Substitutions in a nanobody directed against a spore coat protein U/FanG domain

A leucine, set on a strand among glutamine, serine and threonine, stood out as a hydrophobic side chain in a site rich in small and polar residues. It belonged to the target, a spore coat protein U/FanG domain-containing protein from Burkholderiales. All structures and outcomes here reflect a predictive model's view of the interface, not laboratory measurements.

The target sequence, possibly one domain of the protein, was: MQVSSSRRHLAASALLTLATQAAVAASANGSFQVQATVVSACTVSGSLLNFGGSIDPLVSSVPIDASSTLTVRCTNTTPYSVALDAGLHAGGGAVFGSRSMSNGAQTIGYQLYLDSGRATVWGNGTAGSSPVAGTGTGSNQSLTIYGRLPSLTGAVPGNYSDTVTITISY

The starting binder, a 118-residue nanobody, was: EVQLLESGGGEVQPGGSLRLSCAASGFIFSDDAEHWYRQAPGKQREWVSTIIGKDKTFYAESVKGRFTISRDNAKNTLYLQMSSLRAEDTAVYYCARSSPDTVQADVWGQGTLVTVKP

The two are predicted to dock like this:
Amino acid sequence: MQVSSSRRHLAASALLTLATQAAVAASANGSFQVQATVVSACTVSGSLLNFGGSIDPLVSSVPIDASSTLTVRCTNTTPYSVALDAGLHAGGGAVFGSRSMSNGAQTIGYQLYLDSGRATVWGNGTAGSSPVAGTGTGSNQSLTIYGRLPSLTGAVPGNYSDTVTITISY
Amino acid sequence: EVQLLESGGGEVQPGGSLRLSCAASGFIFSDDAEHWYRQAPGKQREWVSTIIGKDKTFYAESVKGRFTISRDNAKNTLYLQMSSLRAEDTAVYYCARSSPDTVQADVWGQGTLVTVKP
Repeated sequence: MQVSSSRRHLAASALLTLATQAAVAASANGSFQVQATVVSACTVSGSLLNFGGSIDPLVSSVPIDASSTLTVRCTNTTPYSVALDAGLHAGGGAVFGSRSMSNGAQTIGYQLYLDSGRATVWGNGTAGSSPVAGTGTGSNQSLTIYGRLPSLTGAVPGNYSDTVTITISY
Repeated sequence: EVQLLESGGGEVQPGGSLRLSCAASGFIFSDDAEHWYRQAPGKQREWVSTIIGKDKTFYAESVKGRFTISRDNAKNTLYLQMSSLRAEDTAVYYCARSSPDTVQADVWGQGTLVTVKP
């Protein structure tokens, strides 16, 4: 039983398609830390507060007001508090109301205020005194110390001085 | 031109509470300091508390744990919540503002009286 199949010659053109494969670049990632620690820091300095170099108690009007500059520099955003002590001649206890300059044998009373109206005694927050609170800017900040010499009654001639310690807390 | 107005003062029994308010007109910057001060009869004005921004706070030792300073930026209002009040807290209370440039208070309110009955 013969099954004959007729074959026709068809010219098949083989199209060779070059498939270009896109290479995807591999990548890998790693990391490392870079660190620094910036600390809070403050500096403070005062300048002379001078009520006068030639006070004549027979002609001078009281009170005698004077001022000076206290310079603070704290790191930016650092909150701080600036306190003054009562000086060396205020007597016993933290007696901010008894600040005095001395010539060795005698004293003359004075006061330091944190405001231009001289209503608030600058001290450490005790005995009716107040510190000054602020925020650092990274630059110098100037504060004014407002001084008052309220009386010359019975003043003895001489050179009077006191030393006030400034403390900055941050 | 910043102006400050205190309110909320009054009479209270010992151990009681009051909340003081200080309404500001004009802008308060986030690095400005806002303060409460008080002055009892016959005494010098004294510092009570300071706030800078919304959460940097400082207190006088005599009020720590009893007073809380806070700020409502939306109302432009400073508060002092006072609790466990004592006779020595009787005073006129002042609010004040300072800036980083002045550091020292340059704007003051007129004050509100707080009386703690003996």

Residues were numbered sequentially along each chain, without an antibody scheme. In the starting model, the binder's framework met the target around Ala119 to Val121, Ser130 and Pro131. Its second complementarity-determining region (CDR2) covered target Thr77, Pro79 and Ala133 to Thr135, while CDR3 lay against that leucine, Leu143, and its neighbours. This nanobody served as the first lead.

The first design examined Asp101→Gln/Val103→Thr in CDR3, and predicted binding was diminished. Binder Asp101 had only grazed target Ser142, whereas Val103 had rested against target Gln141 and Leu143. The altered nanobody could not be placed reliably and was set aside. A hydroxyl may have suited the leucine less well than a methyl group did, but the two substitutions were not separated.

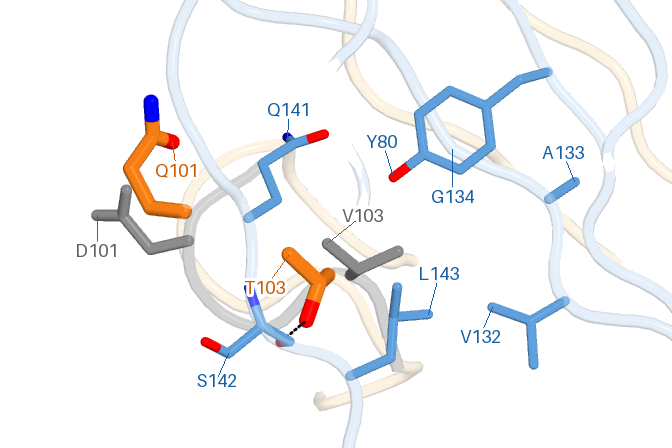
Asp101→Gln/Val103→Thr near target Gln141, Ser142 and Leu143, with old side chains in gray, new ones in orange and target residues in blue. Here and below, any dashes link polar atoms that lie close in one sampled model; the text follows the consensus of the predictions, so the two can differ.

The expected effect of Asp31→Leu on affinity was beneficial. The CDR1 aspartate had made no lasting contact, but leucine lay against target Thr77 and Thr135 and formed a backbone hydrogen bond to the latter. The threonine methyl groups probably offered a better surface for a hydrocarbon than for a carboxylate. This design became the current lead.

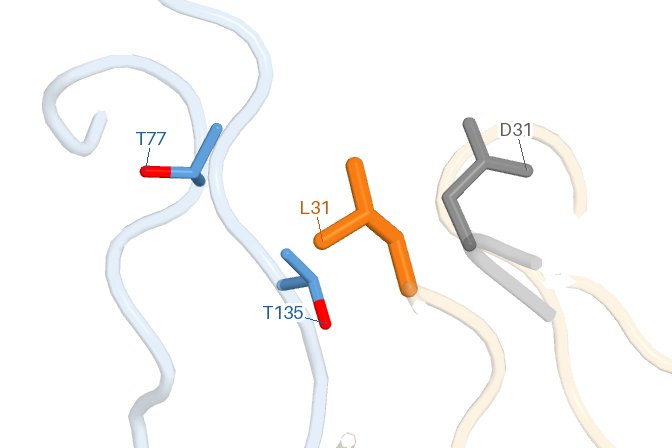
Asp31→Leu beside target Thr77 and Thr135.

When Thr50→Leu/Val103→Met was applied, binding was predicted to weaken. Leu50 in CDR2 still met target Ala133, and Met103 kept target Leu143 while exchanging Gln141 for Val132. The nanobody shifted, gaining contacts elsewhere but losing those of its Leu31, perhaps because the added bulk did not fit the earlier pose. Neither substitution was kept.

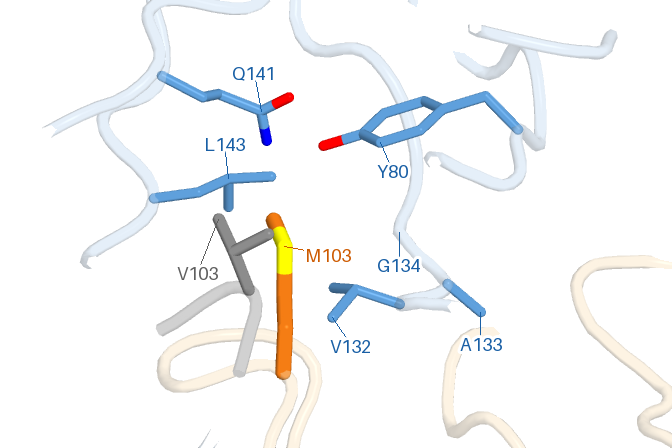
Val103→Met near target Val132, Gln141 and Leu143.

The modelled effect of Ser99→Thr/Asp101→Glu on binding was positive. Neither CDR3 position engaged the target steadily before or after, so the contacts did not explain the gain. Both substitutions joined Leu31 in the current lead.

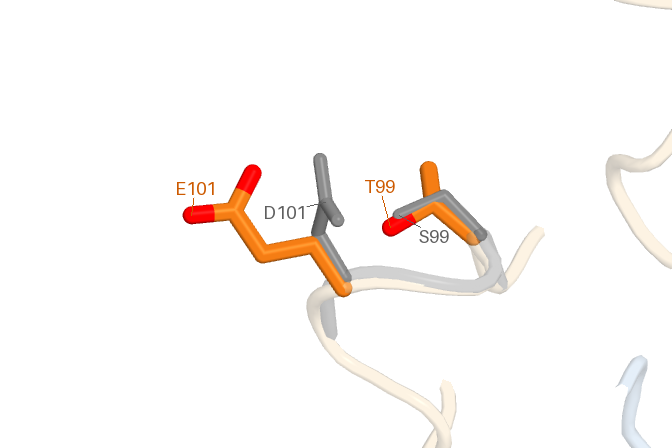
Ser99→Thr/Asp101→Glu, with no target residue close enough to be drawn.

The next design examined Glu34→Met in CDR1, which greatly diminished predicted binding. Neither side chain held a contact with the target, yet the nanobody moved: its framework found new partners while its Leu31 left target Thr77 and Thr135. The glutamate may have supported the pose indirectly, and it was retained.

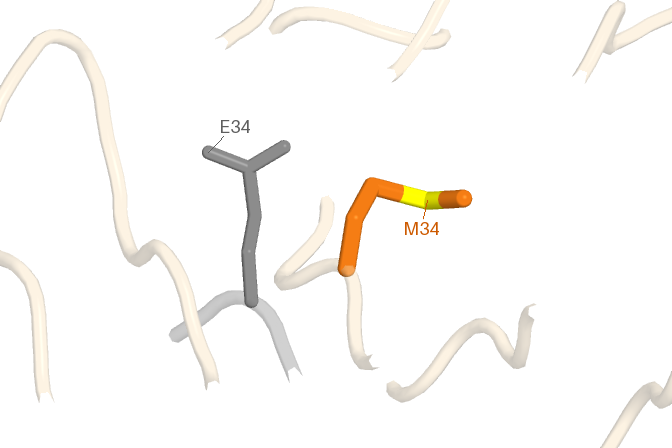
Glu34→Met, with no target residue near enough to appear.

For Lys54→Gly in CDR2, the expected effect on affinity was detrimental. Neither residue had a stable partner on the target, leaving the loss unexplained by contacts, although glycine could have loosened the loop. The current lead kept its lysine.

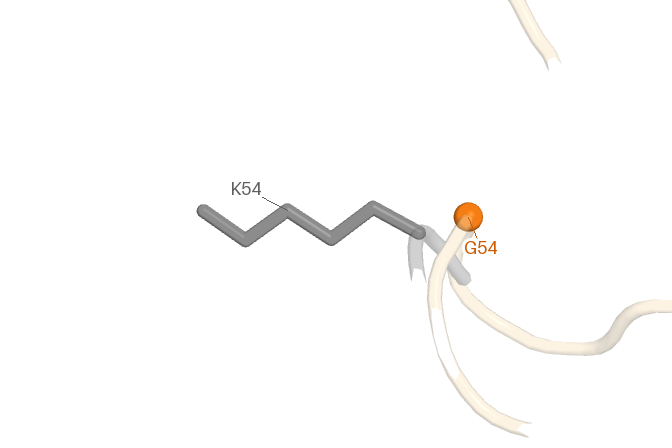
Lys54→Gly, with no target residue within drawing range.

When Leu31→Asp/Ile52→Leu was applied, binding was predicted to weaken sharply. The aspartate gave up target Thr77 and Thr135, including the backbone hydrogen bond. In CDR2, Ile52 had touched target Pro79 and Gly134, whereas leucine reached only the proline. Both substitutions thus thinned the same part of the interface, and the pair was discarded.

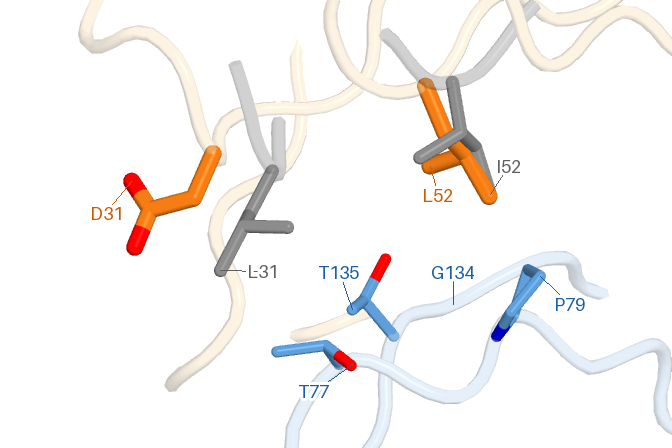
Leu31→Asp/Ile52→Leu with target Thr77, Pro79, Gly134 and Thr135.

The computed effect of Thr50→Val/Phe58→Tyr, both in CDR2, was strongly negative. Valine preserved the contact with target Ala133, but tyrosine lost the phenylalanine's contact with target Ser81 and found no steady replacement. Binder Ile52 also parted from target Gly134. One hydroxyl had been removed and another added, and either could have disturbed the fit. The current lead was unchanged.

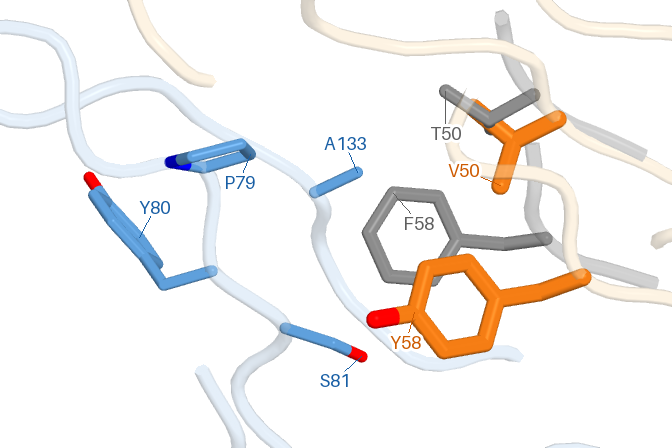
Thr50→Val/Phe58→Tyr with target Pro79, Tyr80, Ser81 and Ala133.

Another design examined Val103→Tyr/Gln104→Leu in CDR3, and predicted binding was greatly diminished. Both original residues had leaned on target Leu143, and the glutamine had hydrogen-bonded to the backbone of target Leu114 and Thr144. No dependable pose emerged for the variant, which was dropped. A leucine side chain cannot make those bonds, and tyrosine is much larger than valine, so either might have been responsible.

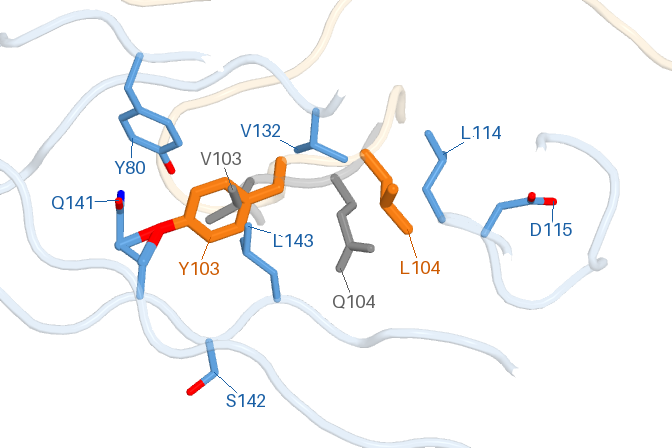
Val103→Tyr/Gln104→Leu near target Leu114, Gln141 and Leu143.

For Val103→Met alone, the expected effect on affinity was highly detrimental. Methionine kept the valine's contacts with target Gln141 and Leu143 and also reached Tyr80, so no lost contact accounted for the result. A long, flexible side chain probably fitted this space less well than the compact valine, which stayed.

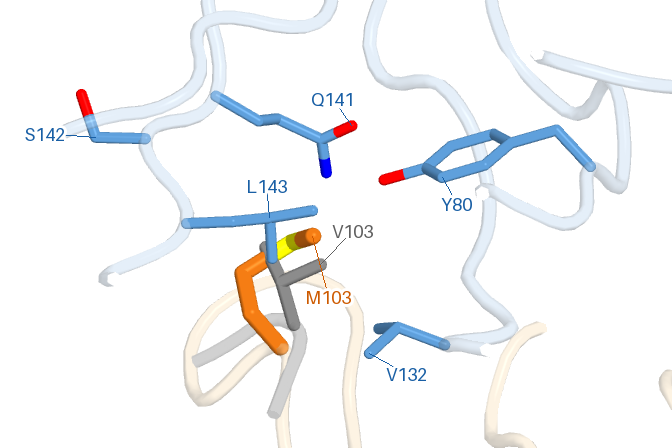
Val103→Met with target Tyr80, Gln141 and Leu143.

When Leu31→Asp was applied by itself, binding was predicted to weaken. The contacts with target Thr77 and Thr135 disappeared again, as did that between binder Phe58 and target Ser81. This reversal supported the value of a nonpolar side chain beside the two threonines, and the leucine remained.

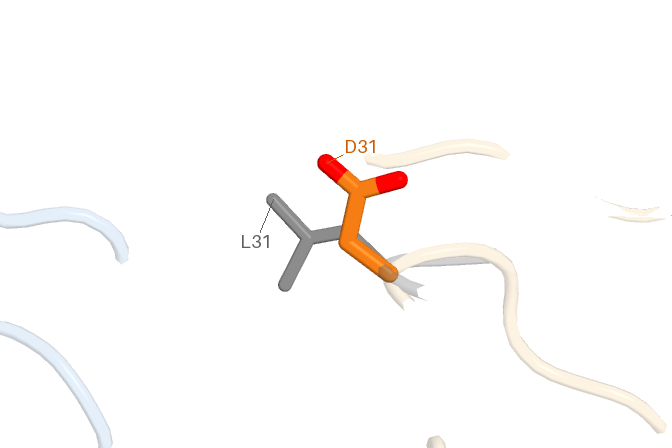
Leu31→Asp, with the old binder laid onto the new pose and no target residue close enough to be drawn.

The modelled effect of Thr50→Asn/Val103→Leu on binding was strongly negative. Binder Thr50 had sat against target Ala133, and Val103 against target Gln141 and Leu143, but the variant's position on the target was too uncertain for new contacts to be assigned. Leucine may have been too long for the valine's space, or asparagine too polar for the alanine. Neither was retained.

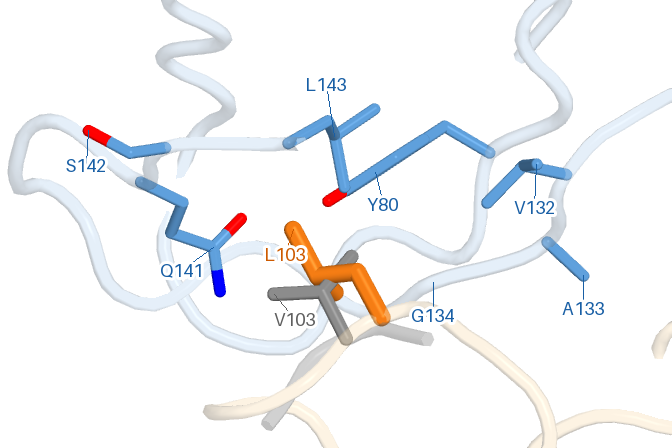
Val103→Leu near target Val132, Gln141 and Leu143.

A further design examined Ile52→Leu alone, which diminished predicted binding. Leucine held on to target Pro79 and Gly134 and extended to Ala133. Because the two side chains are isomers, the penalty more likely arose from shape than from hydrophobicity. The substitution was not carried forward.

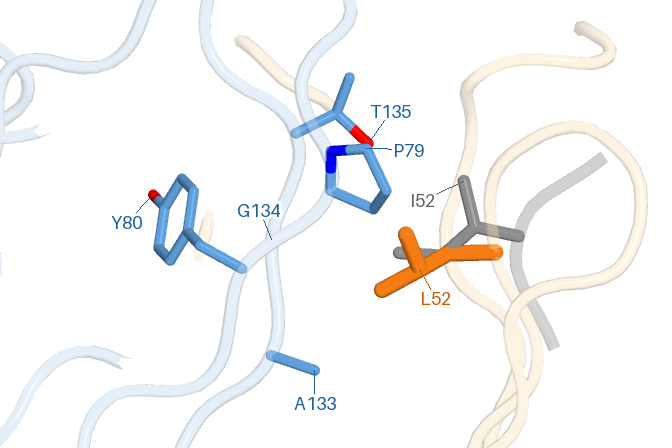
Ile52→Leu near target Pro79, Ala133 and Gly134.

For Ile52→Met/Lys56→Ile in CDR2, the expected effect on affinity was detrimental. Methionine likewise added target Ala133 to Pro79 and Gly134, while Ile56 lay against target Pro79 as the lysine had. Binder Phe58 lost target Ser81. Crowding or the loss of the lysine's charge could have contributed, and neither substitution was adopted.

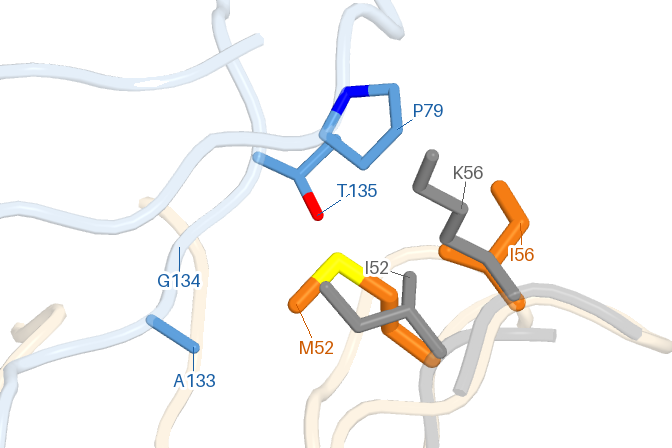
Ile52→Met/Lys56→Ile with target Pro79, Ala133, Gly134 and Thr135.

When Ile52→Ala was applied, binding was predicted to strengthen. Where isoleucine had pressed against target Pro79 and Gly134, alanine only brushed those residues and Thr135. Its neighbours gained contacts, however: binder Gly53 formed a backbone hydrogen bond to target Thr135, and binder Lys54 both lay against target Thr77 and hydrogen-bonded to it. The smaller side chain probably let the loop settle closer to the target than isoleucine, leucine or methionine had allowed. This design became the current lead.

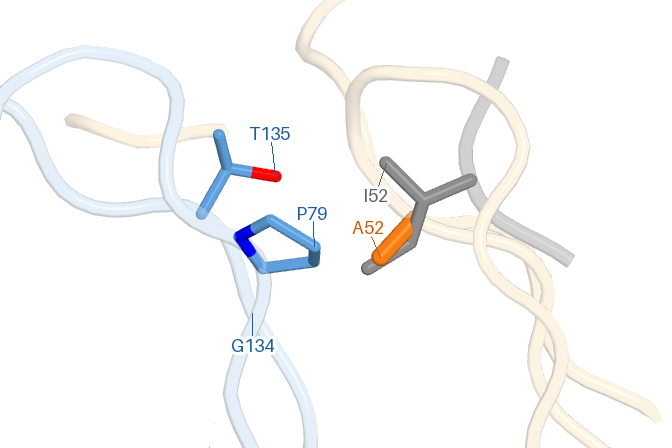
Ile52→Ala beside target Pro79, Gly134 and Thr135.

The best design overall therefore carried Asp31→Leu/Ile52→Ala/Ser99→Thr/Asp101→Glu. It was predicted to bind far better than the starting nanobody, and its interface was modelled with confidence.

Its sequence was: EVQLLESGGGEVQPGGSLRLSCAASGFIFSLDAEHWYRQAPGKQREWVSTIAGKDKTFYAESVKGRFTISRDNAKNTLYLQMSSLRAEDTAVYYCARSTPETVQADVWGQGTLVTVKP

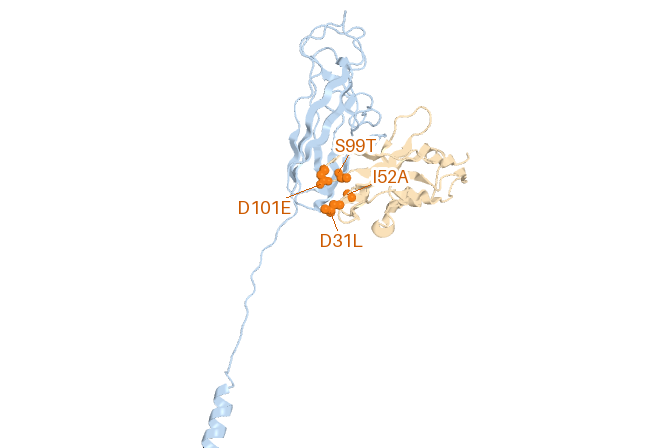
The whole final complex, with the target in pale blue, the binder in pale orange and the side chains that differ from the start as orange spheres.

Taken together, the predictions favoured a binder that lay close against the target's strands. Around target Thr77, Pro79 and Thr135, they preferred a nonpolar leucine at binder position 31 and a small alanine at 52, with Gly53 and Lys54 supplying hydrogen bonds. At target Leu143, they favoured the compact, hydrophobic Val103 of the binder, beside a Gln104 able to bond to the target backbone. In between, binder Thr50 and Phe58 covered target Ala133, while framework Trp47 lay across target Gly125, Ser130 and Pro131 and was never varied. Binder Glu34 and the Thr99/Glu101 pair were also favoured, despite having no steady contacts.

The predictions argued against aspartate at binder position 31, methionine at 34, bulk at 52 and glycine at 54. Every design with a larger or more polar residue at 103 fared worse, although only methionine was tested alone there. Substitutions at 50, 56, 58 and 104 appeared only in unfavourable pairs, so their individual costs remained uncertain. On this surface, a side chain that fitted closely appeared to be worth more than one that reached further.